Designing a minibinder against the ferritin-like protein YciE

The target is the ferritin-like metal-binding protein YciE from Pseudochrobactrum asaccharolyticum.

Target sequence: MKTLADIFKHSLKEMYYAENMLVPALRRIADAATNDQLKVVIEEHIEETTEHIELLRRIFPLIGTIADGEKCLAIEGLIEQADVLFKDASEVALNAGLLAACQSIEHYEISRYGTLREWARILGYEEAHSVLTRILDEERAANSKLTNLAIRTINML

Starting minibinder: SEEVWRQAARIAAQIYTVMAAYPPDDPAGIRRVQELMQRLSDLLKNAPPSLKLKVLALFYEVLAEYPDDPEIARIFEEFIRNS

Structure prediction before any mutation:
């Protein structure tokens, strides 16, 4: 891995892997949550994540590579953290923990897509930059929904 | 090995969790990230280059989150030198 373009391609493949891993993981989190508002927010985000997979698939040919995915270290750890909560948390602790796990995942995605969007700009990949900006904005909105939910309902119970 | 991979994944997830839970100027969050970053660097001392590259990307993101912290910069430079 020698150039910014090589890192960009590798990191996009990691995000493609991560988004594909997140769809079933978010489904498990939504099913485990007992707070209805949290379920709805997560279910809406599953739909967004599914769309992000398709948007990423469109980027890869534009930058001269394929959508084959690269194992993502951090997402595997984040999903494992969430899965542990299903075993032992009380109902109140469960919803708060699952919300926090989702926010950790969103922080990861915001950080990664923010970096990728900037690299796309530097590398002159205008269409990739536009797609990555859209994905980043949607991840920020999803995190804002989780934060608002935490302040108003789950963490106050 | 798979054990090293899983331990690295857990530490990486803990770093993102701390960054999500604490403002970037909170000294407690910064200290926790420093400790986790050092632990991850130590774990990977003899790891395959492919795993080190994944952690390098993470460490670039940590530097972006804490651009003025000299200890984070020192850990990053040490990791680069050993990679």
């Amino acid at each position: 891995m020698k150039t910014l373009a090589d890192i960009f391609k590798h990191s996009l493949k990691e995000m493609y892997y991560a988004e594909n891993m997140l769809v079933p993981a978010l489904r498990r989190i939504a099913d485990a949550a007992t707070n209805d508002q949290l379920k709805v927010v997560i279910e809406e985000h599953i739909e967004e994540t599914t769309e992000h997979i398709e948007l990423l698939r469109r980027i890869f040919p534009l930058i001269g590579t394929i959508a084959d995915g690269e194992k993502c270290l951090a997402i595997e750890g984040l999903i494992e953290q969430a899965d542990v909560l299903f075993k032992d948390a009380s109902e109140v602790a469960l919803n708060a923990g699952l919300l926090a796990a989702c926010q950790s995942i969103e922080h990861y995605e915001i950080s990664r897509y923010g970096t990728l969007r900037e690299w796309a700009r530097i590398l002159g990949y205008e269409e990739a930059h536009s797609v990555l900006t859209r994905i980043l904005d949607e991840e920020r909105a999803a995190n804002s929904k989780l934060t608002n939910l935490a302040i108003r309902t789950i963490n106050m119970l | 090995s798979e054990e090293v991979w899983r331990q690295a994944a857990r530490i990486a997830a803990q770093i993102y969790t701390v960054m999500a839970a604490y403002p970037p100027d909170d000294p407690a969050g910064i200290r926790r990230v420093q400790e986790l970053m050092q632990r991850l660097s130590d774990l990977l001392k003899n790891a395959p280059p492919s795993l080190k590259l994944k952690v390098l990307a993470l460490f670039y993101e940590v530097l972006a989150e804490y651009p003025d912290d000299p200890e984070i910069a020192r850990i990053f430079e040490e990791f680069i030198r050993n990679s």

All structures and changes in binding described here are computed predictions, and none has been confirmed by measurement.

Round 1 tries p.Met19Ser in the binder's first helix, and the swap is predicted to be neutral. Methionine rests against the target's His107, and the much shorter serine does too, so a long, greasy side chain seems unnecessary here. The starting design remains the parent sequence, the one that each new swap is made on and compared with.

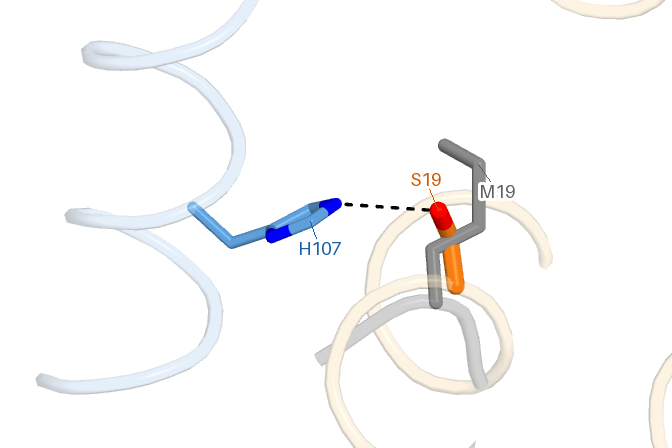
The p.Met19Ser swap beside the target's His107, with the old side chain in gray, the new one in orange and target residues in blue. Only one of the repeated predictions is pictured each time, with dashes for its possible hydrogen bonds; a bond that most other predictions lack is treated as absent in the text.

In round 2, p.Thr17Leu is predicted to diminish binding. The binder's Thr17 hydrogen-bonds to Gln81 and Ser104 on the target, whereas the variant cannot be placed reliably. Leucine is larger and has no hydroxyl, so it probably gives up those bonds while needing more room.

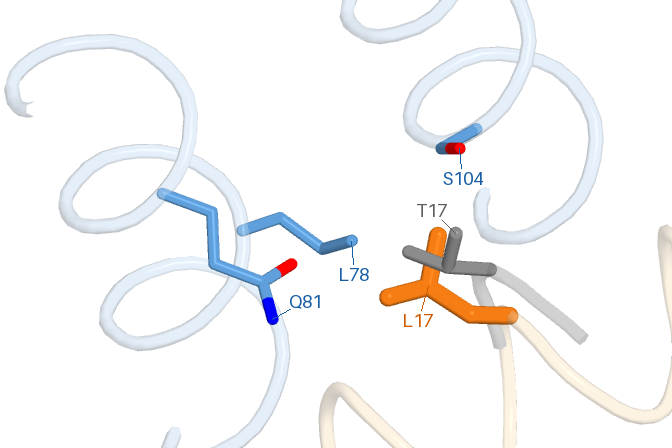
The p.Thr17Leu swap with the target's Leu78, Gln81 and Ser104.

Round 3 makes p.Ala13Leu, and computed binding goes down. Ala13, also in the first helix, lies against the target's Gly77, Leu78 and Gln81. Glycine lets a neighboring helix come very close, and leucine may prop the two apart, though the variant's position is too uncertain to show this.

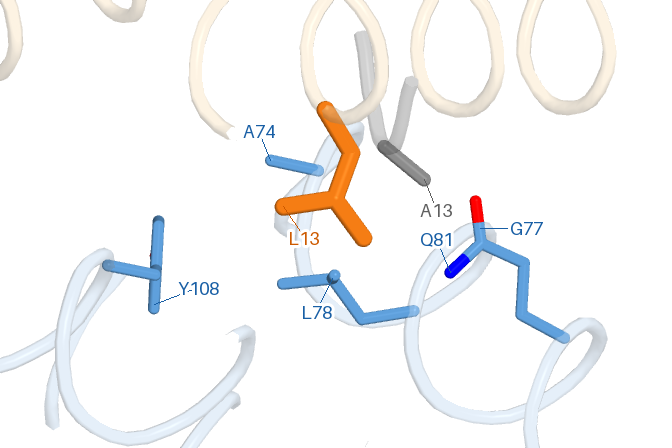
The p.Ala13Leu swap, overlaid on the parent's pose, with the target's Ala74, Gly77, Leu78, Gln81 and Tyr108.

Round 4 tests p.Leu51Asp in the binder's third helix, which is predicted to be deleterious. Leu51 makes a hydrophobic contact with the target's Leu73, and with aspartate no dependable complex emerges. A charged group is likely a poor partner for that nonpolar side chain.

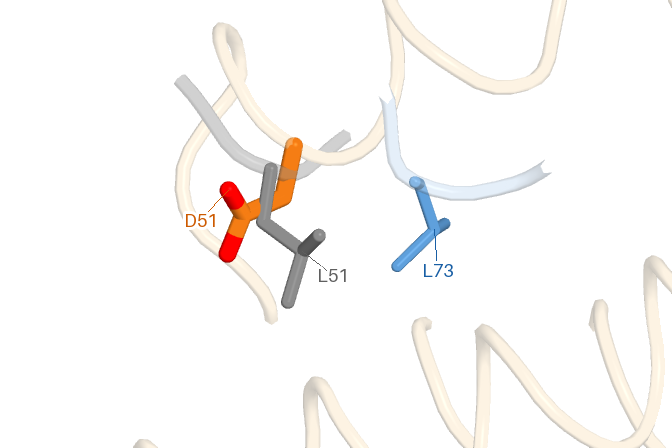
The p.Leu51Asp swap beside the target's Leu73.

With p.Met19Ala in round 5, computed binding goes down. Methionine touches the target's His107, while the alanine variant has no trustworthy pose. Lost bulk is an unconvincing reason, since serine is tolerated here, and the contacts leave the difference unexplained.

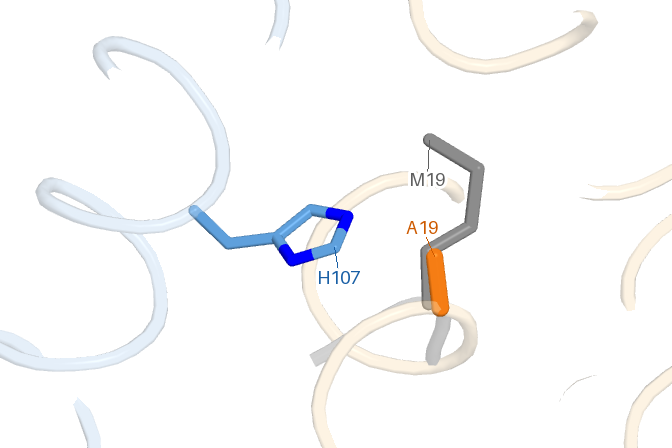
The p.Met19Ala swap, overlaid on the parent's pose, beside the target's His107.

Round 6 combines p.Ala20Leu + p.Leu51Lys, and the pair is predicted to diminish binding. In the parent sequence, Ala20 meets the target's His107 and Leu51 meets its Leu73, but the variant's placement is unclear. Crowding near the histidine or charge near the leucine could be responsible.

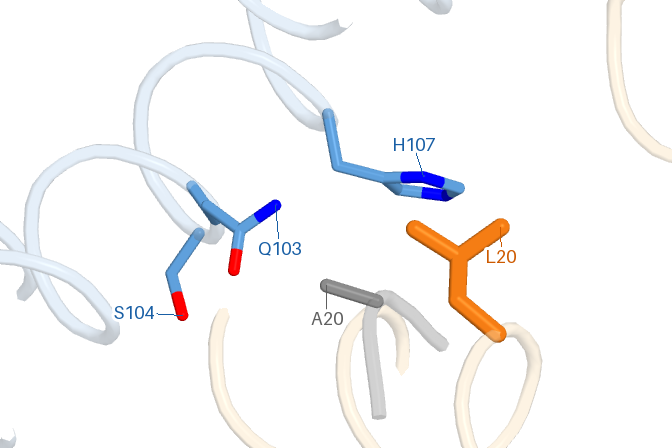
The p.Ala20Leu swap, overlaid on the parent's pose, with the target's Gln103, Ser104 and His107.

In round 7, p.Glu61Asp is predicted to boost binding greatly. Glu61, in the third helix, hydrogen-bonds to the target's Ser111 and forms a salt bridge with its Arg112. Aspartate keeps the bridge, nestles against Ser111 and hydrogen-bonds to Thr115 instead. The binder's Leu53 and Tyr60 also gain contacts, with the target's His10 and Trp119 respectively. Carrying the same charge on a side chain one carbon shorter may let this helix settle closer. The variant becomes the parent sequence.

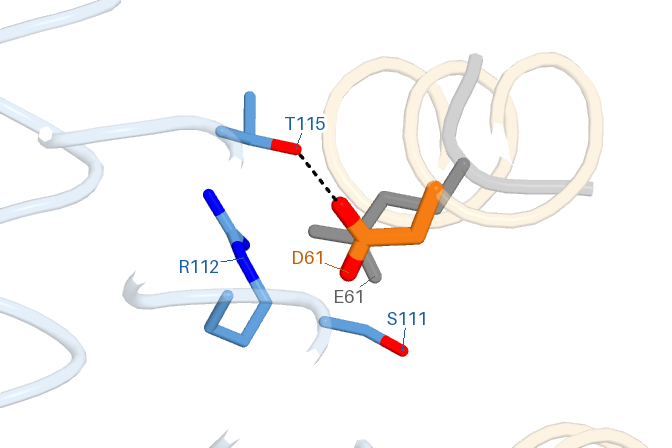
The p.Glu61Asp swap with the target's Ser111, Arg112 and Thr115.

Round 8 pairs p.Thr17Tyr + p.Leu53Ala, and computed binding goes down sharply. In the parent, Thr17 bonds to the target's Gln81 and Ser104, and Leu53 leans on its Met1 and His10. The variant has no reliable docking position, and this round cannot separate the added ring from the trimmed leucine.

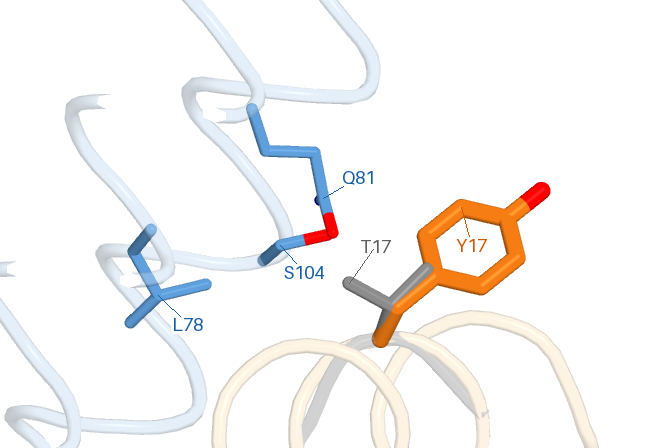
The p.Thr17Tyr swap, overlaid on the parent's pose, with the target's Leu78, Gln81 and Ser104.

Round 9 takes p.Thr17Tyr alone, and it is predicted to be strongly deleterious. Threonine's two hydrogen bonds give way to glancing contact with the target's Gln81, Ala100 and Ser104. Tyrosine has a hydroxyl, but probably holds it too far from the backbone. This swap could account for the previous round's loss, leaving the effect of p.Leu53Ala unknown.

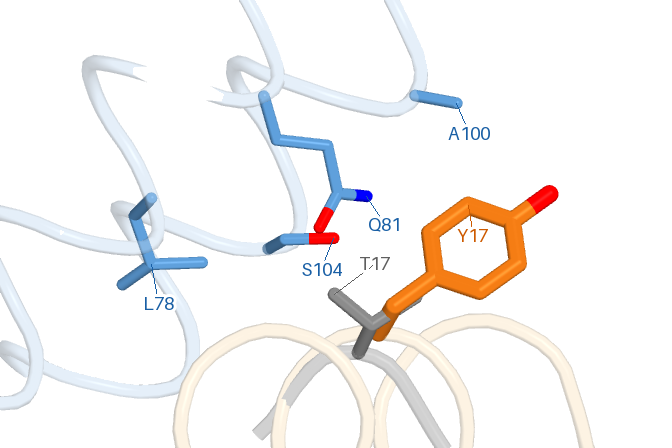
The p.Thr17Tyr swap with the target's Leu78, Gln81, Ala100 and Ser104.

Round 10 repeats p.Ala13Leu on the current parent sequence, where it is predicted to diminish binding severely. Alanine sits against the target's Gly77 and Leu78, and leucine again leaves the complex poorly defined. Asp61 evidently does not compensate for what looks like a tight squeeze at the first helix.

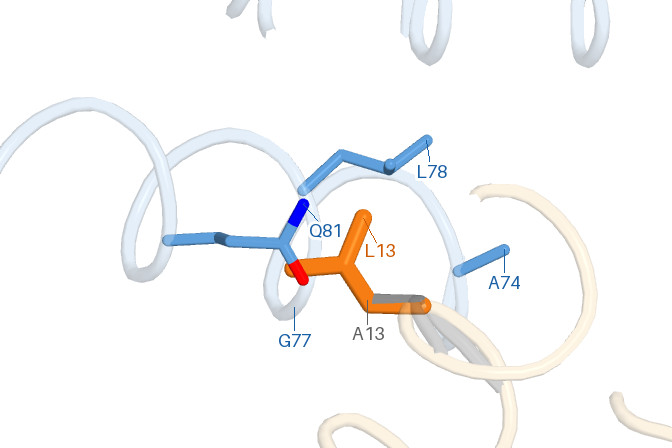
The p.Ala13Leu swap, overlaid on the parent's pose, with the target's Ala74, Gly77, Leu78 and Gln81.

For p.Ala13Arg + p.Val55Ile in round 11, computed binding goes down steeply. Ala13 faces the target's Gly77 and Leu78, while Val55, in the third helix, only grazes its Leu73. The variant yields no convincing arrangement. Arginine's bulk would fit the pattern seen with leucine, but the isoleucine may contribute too.

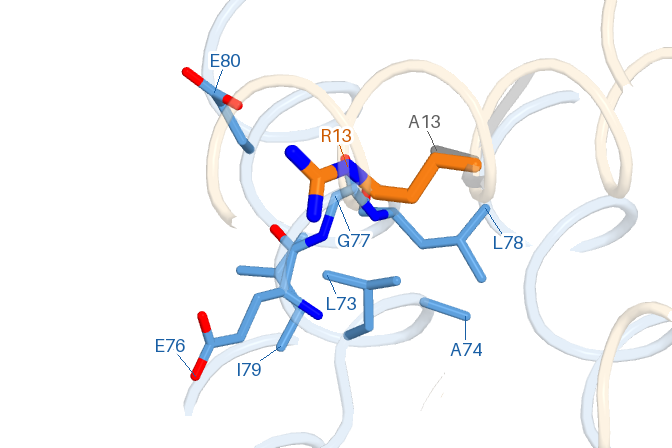
The p.Ala13Arg swap, overlaid on the parent's pose, with the target's Leu73, Ala74 and Glu76 through Glu80.

In round 12, p.Leu51Ile + p.Asp61Ser is predicted to be highly deleterious. Isoleucine fails to hold leucine's contact with the target's Leu73. Serine merely brushes the target's Ser111, Arg112 and Thr115, without aspartate's salt bridge or hydrogen bond, and the binder's Thr17 loses its bond to Ser104. Removing the charge is a plausible cause, although both sites suffer and neither swap is tested alone.

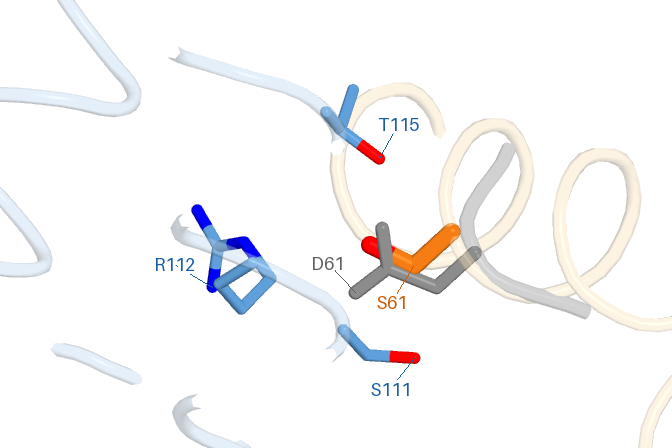
The p.Asp61Ser swap with the target's Ser111, Arg112 and Thr115.

Round 13 introduces p.Ala8Pro, which is predicted to diminish binding. Proline touches the target's Leu73 just as alanine does, but the binder's Trp5 loses its hydrogen bond to the target's Glu76. Proline lacks the backbone hydrogen that helps hold a helix together, so it may distort this stretch of the first helix.

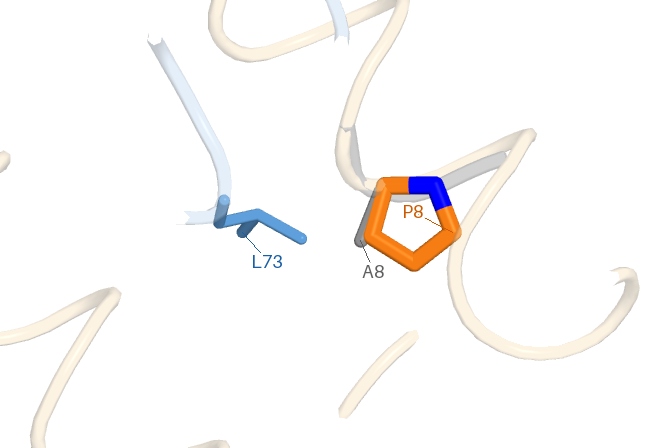
The p.Ala8Pro swap beside the target's Leu73.

Round 14 brings p.Tyr16Val, and computed binding goes down. Tyrosine, in the first helix, spans the target's Ala74 and Tyr108, whereas valine touches Leu78 and Tyr108. The binder also loses Thr17's hydrogen bond to Ser104 and Lys54's salt bridge to the target's Glu14. The large ring may help seat both helices.

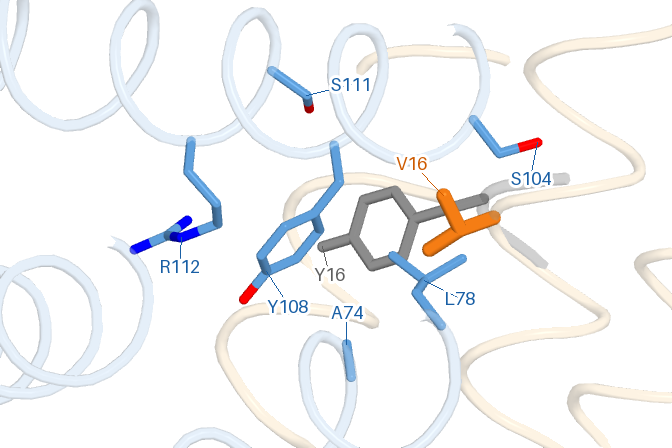
The p.Tyr16Val swap with the target's Ala74, Leu78, Ser104, Tyr108, Ser111 and Arg112.

In round 15, p.Ala9Leu + p.Met19Gln is predicted to diminish binding substantially. The parent's Ala9 and Met19 contact the target's Leu73 and His107 respectively, and the variant cannot be positioned with confidence. Leucine may be too large for alanine's spot, but position 19 has given mixed results, so the cause stays open.

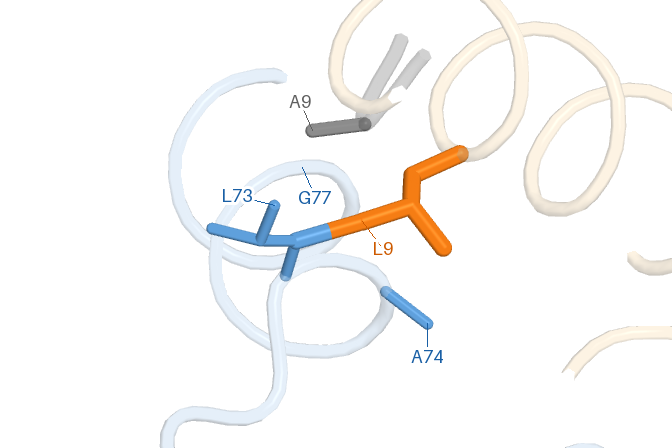
The p.Ala9Leu swap with the target's Leu73, Ala74 and Gly77.

Round 16 tries p.Leu51Gln, and the swap is predicted to be deleterious. Leucine's contact with the target's Leu73 disappears, glutamine finds no lasting partner, and the binder's Lys54 loses its bridge to Glu14. Together with the aspartate result, this suggests that even uncharged polarity is unwelcome here. Isoleucine's lost contact hints that shape matters as well.

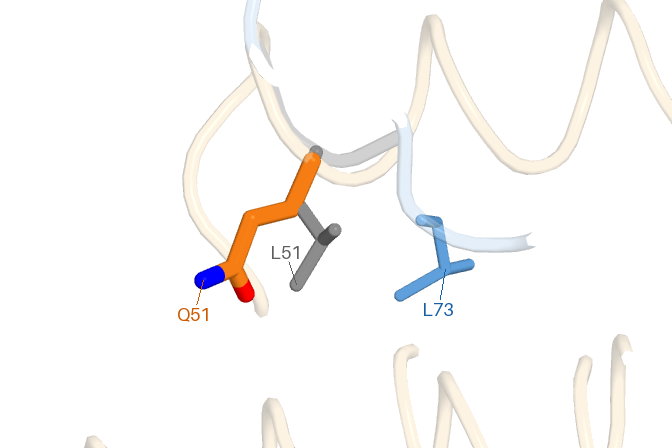
The p.Leu51Gln swap beside the target's Leu73.

With p.Ala9Asp + p.Ala13Gly in round 17, computed binding goes down by a wide margin. The two alanines lie along the target's Leu73, Gly77 and Leu78, and without them the binding arrangement is uncertain. Aspartate brings charge to a nonpolar patch, while glycine removes a methyl group and tends to loosen helices. Either could do the damage.

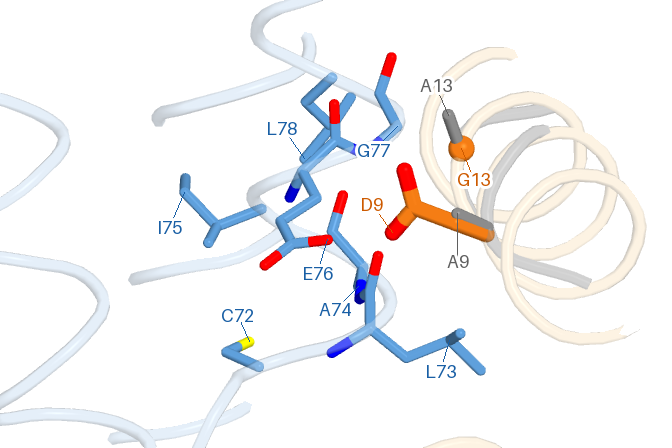
The p.Ala9Asp + p.Ala13Gly swaps, overlaid on the parent's pose, with the target's Cys72 through Leu78.

Round 18 makes p.Lys54Ser + p.Ala57Ile in the third helix, and the pair is predicted to be beneficial. Lys54 forms salt bridges with the target's Glu14 and Glu70 and a hydrogen bond to the backbone of its Lys71. Serine offers only a hydrogen bond to Glu14. Meanwhile, Ala57 hardly reaches the target's Ser11, Glu14 and Arg112, but isoleucine fits against Ile7, His10, Ser11 and Arg112. Filling that space may outweigh the lost bridges, though the swaps' separate effects are unknown. Both are kept.

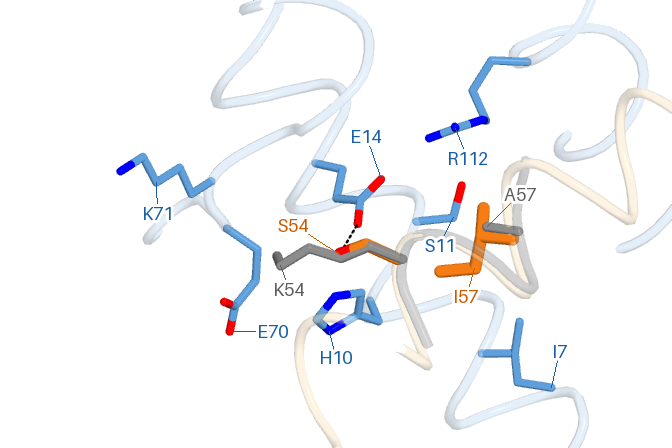
The p.Lys54Ser + p.Ala57Ile swaps with the target's Ile7, His10, Ser11, Glu14, Glu70, Lys71 and Arg112.

The best design overall carries p.Lys54Ser + p.Ala57Ile + p.Glu61Asp. Its computed binding is far stronger than that of the starting design, and its interface is modelled with confidence.

Final sequence: SEEVWRQAARIAAQIYTVMAAYPPDDPAGIRRVQELMQRLSDLLKNAPPSLKLSVLILFYDVLAEYPDDPEIARIFEEFIRNS

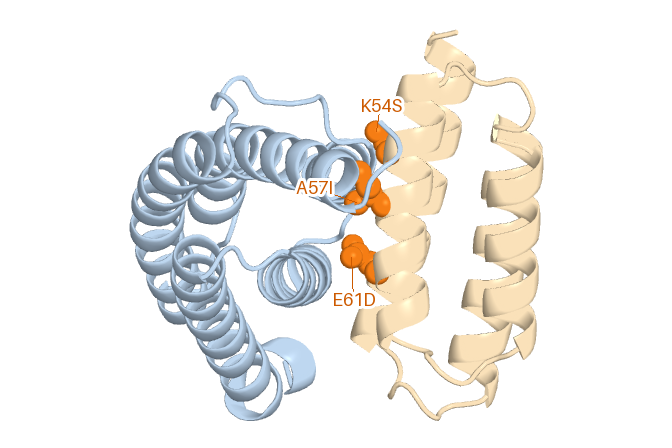
The final complex, with the target in pale blue, the binder in pale orange and the side chains that differ from the start as orange spheres.

Along the binder's first helix, the predictions favor a close fit. Alanines at 8, 9, 12 and 13 lie against the target's Leu73, Ala74, Gly77 and Leu78, with the clearest case for staying small at 13. Tyr16 supplies a large ring between the target's Ala74 and Tyr108, and Thr17 a short hydrogen-bonding side chain for its Gln81 and Ser104. Position 19 accepts methionine or serine. The binder's Trp5, against the target's Leu73, and Arg10, bridging to its Glu80, also contribute contacts but are never varied.

Along the third helix, the predictions favor leucine at 51 for the target's Leu73 and a short acid at 61 for its Arg112 and Thr115. They also favor, as a pair, a small polar Ser54 facing the target's Glu14 and a hydrophobic Ile57 beside its Ile7 and His10. The binder's Leu53, Tyr60 and Glu65 extend the interface to the target's Met1 and His10, Trp119, and His107 respectively. The same predictions argue against proline at 8, bulk at 13 or 17, shrinking Tyr16 to valine, alanine at 19, and polar or charged side chains at 51.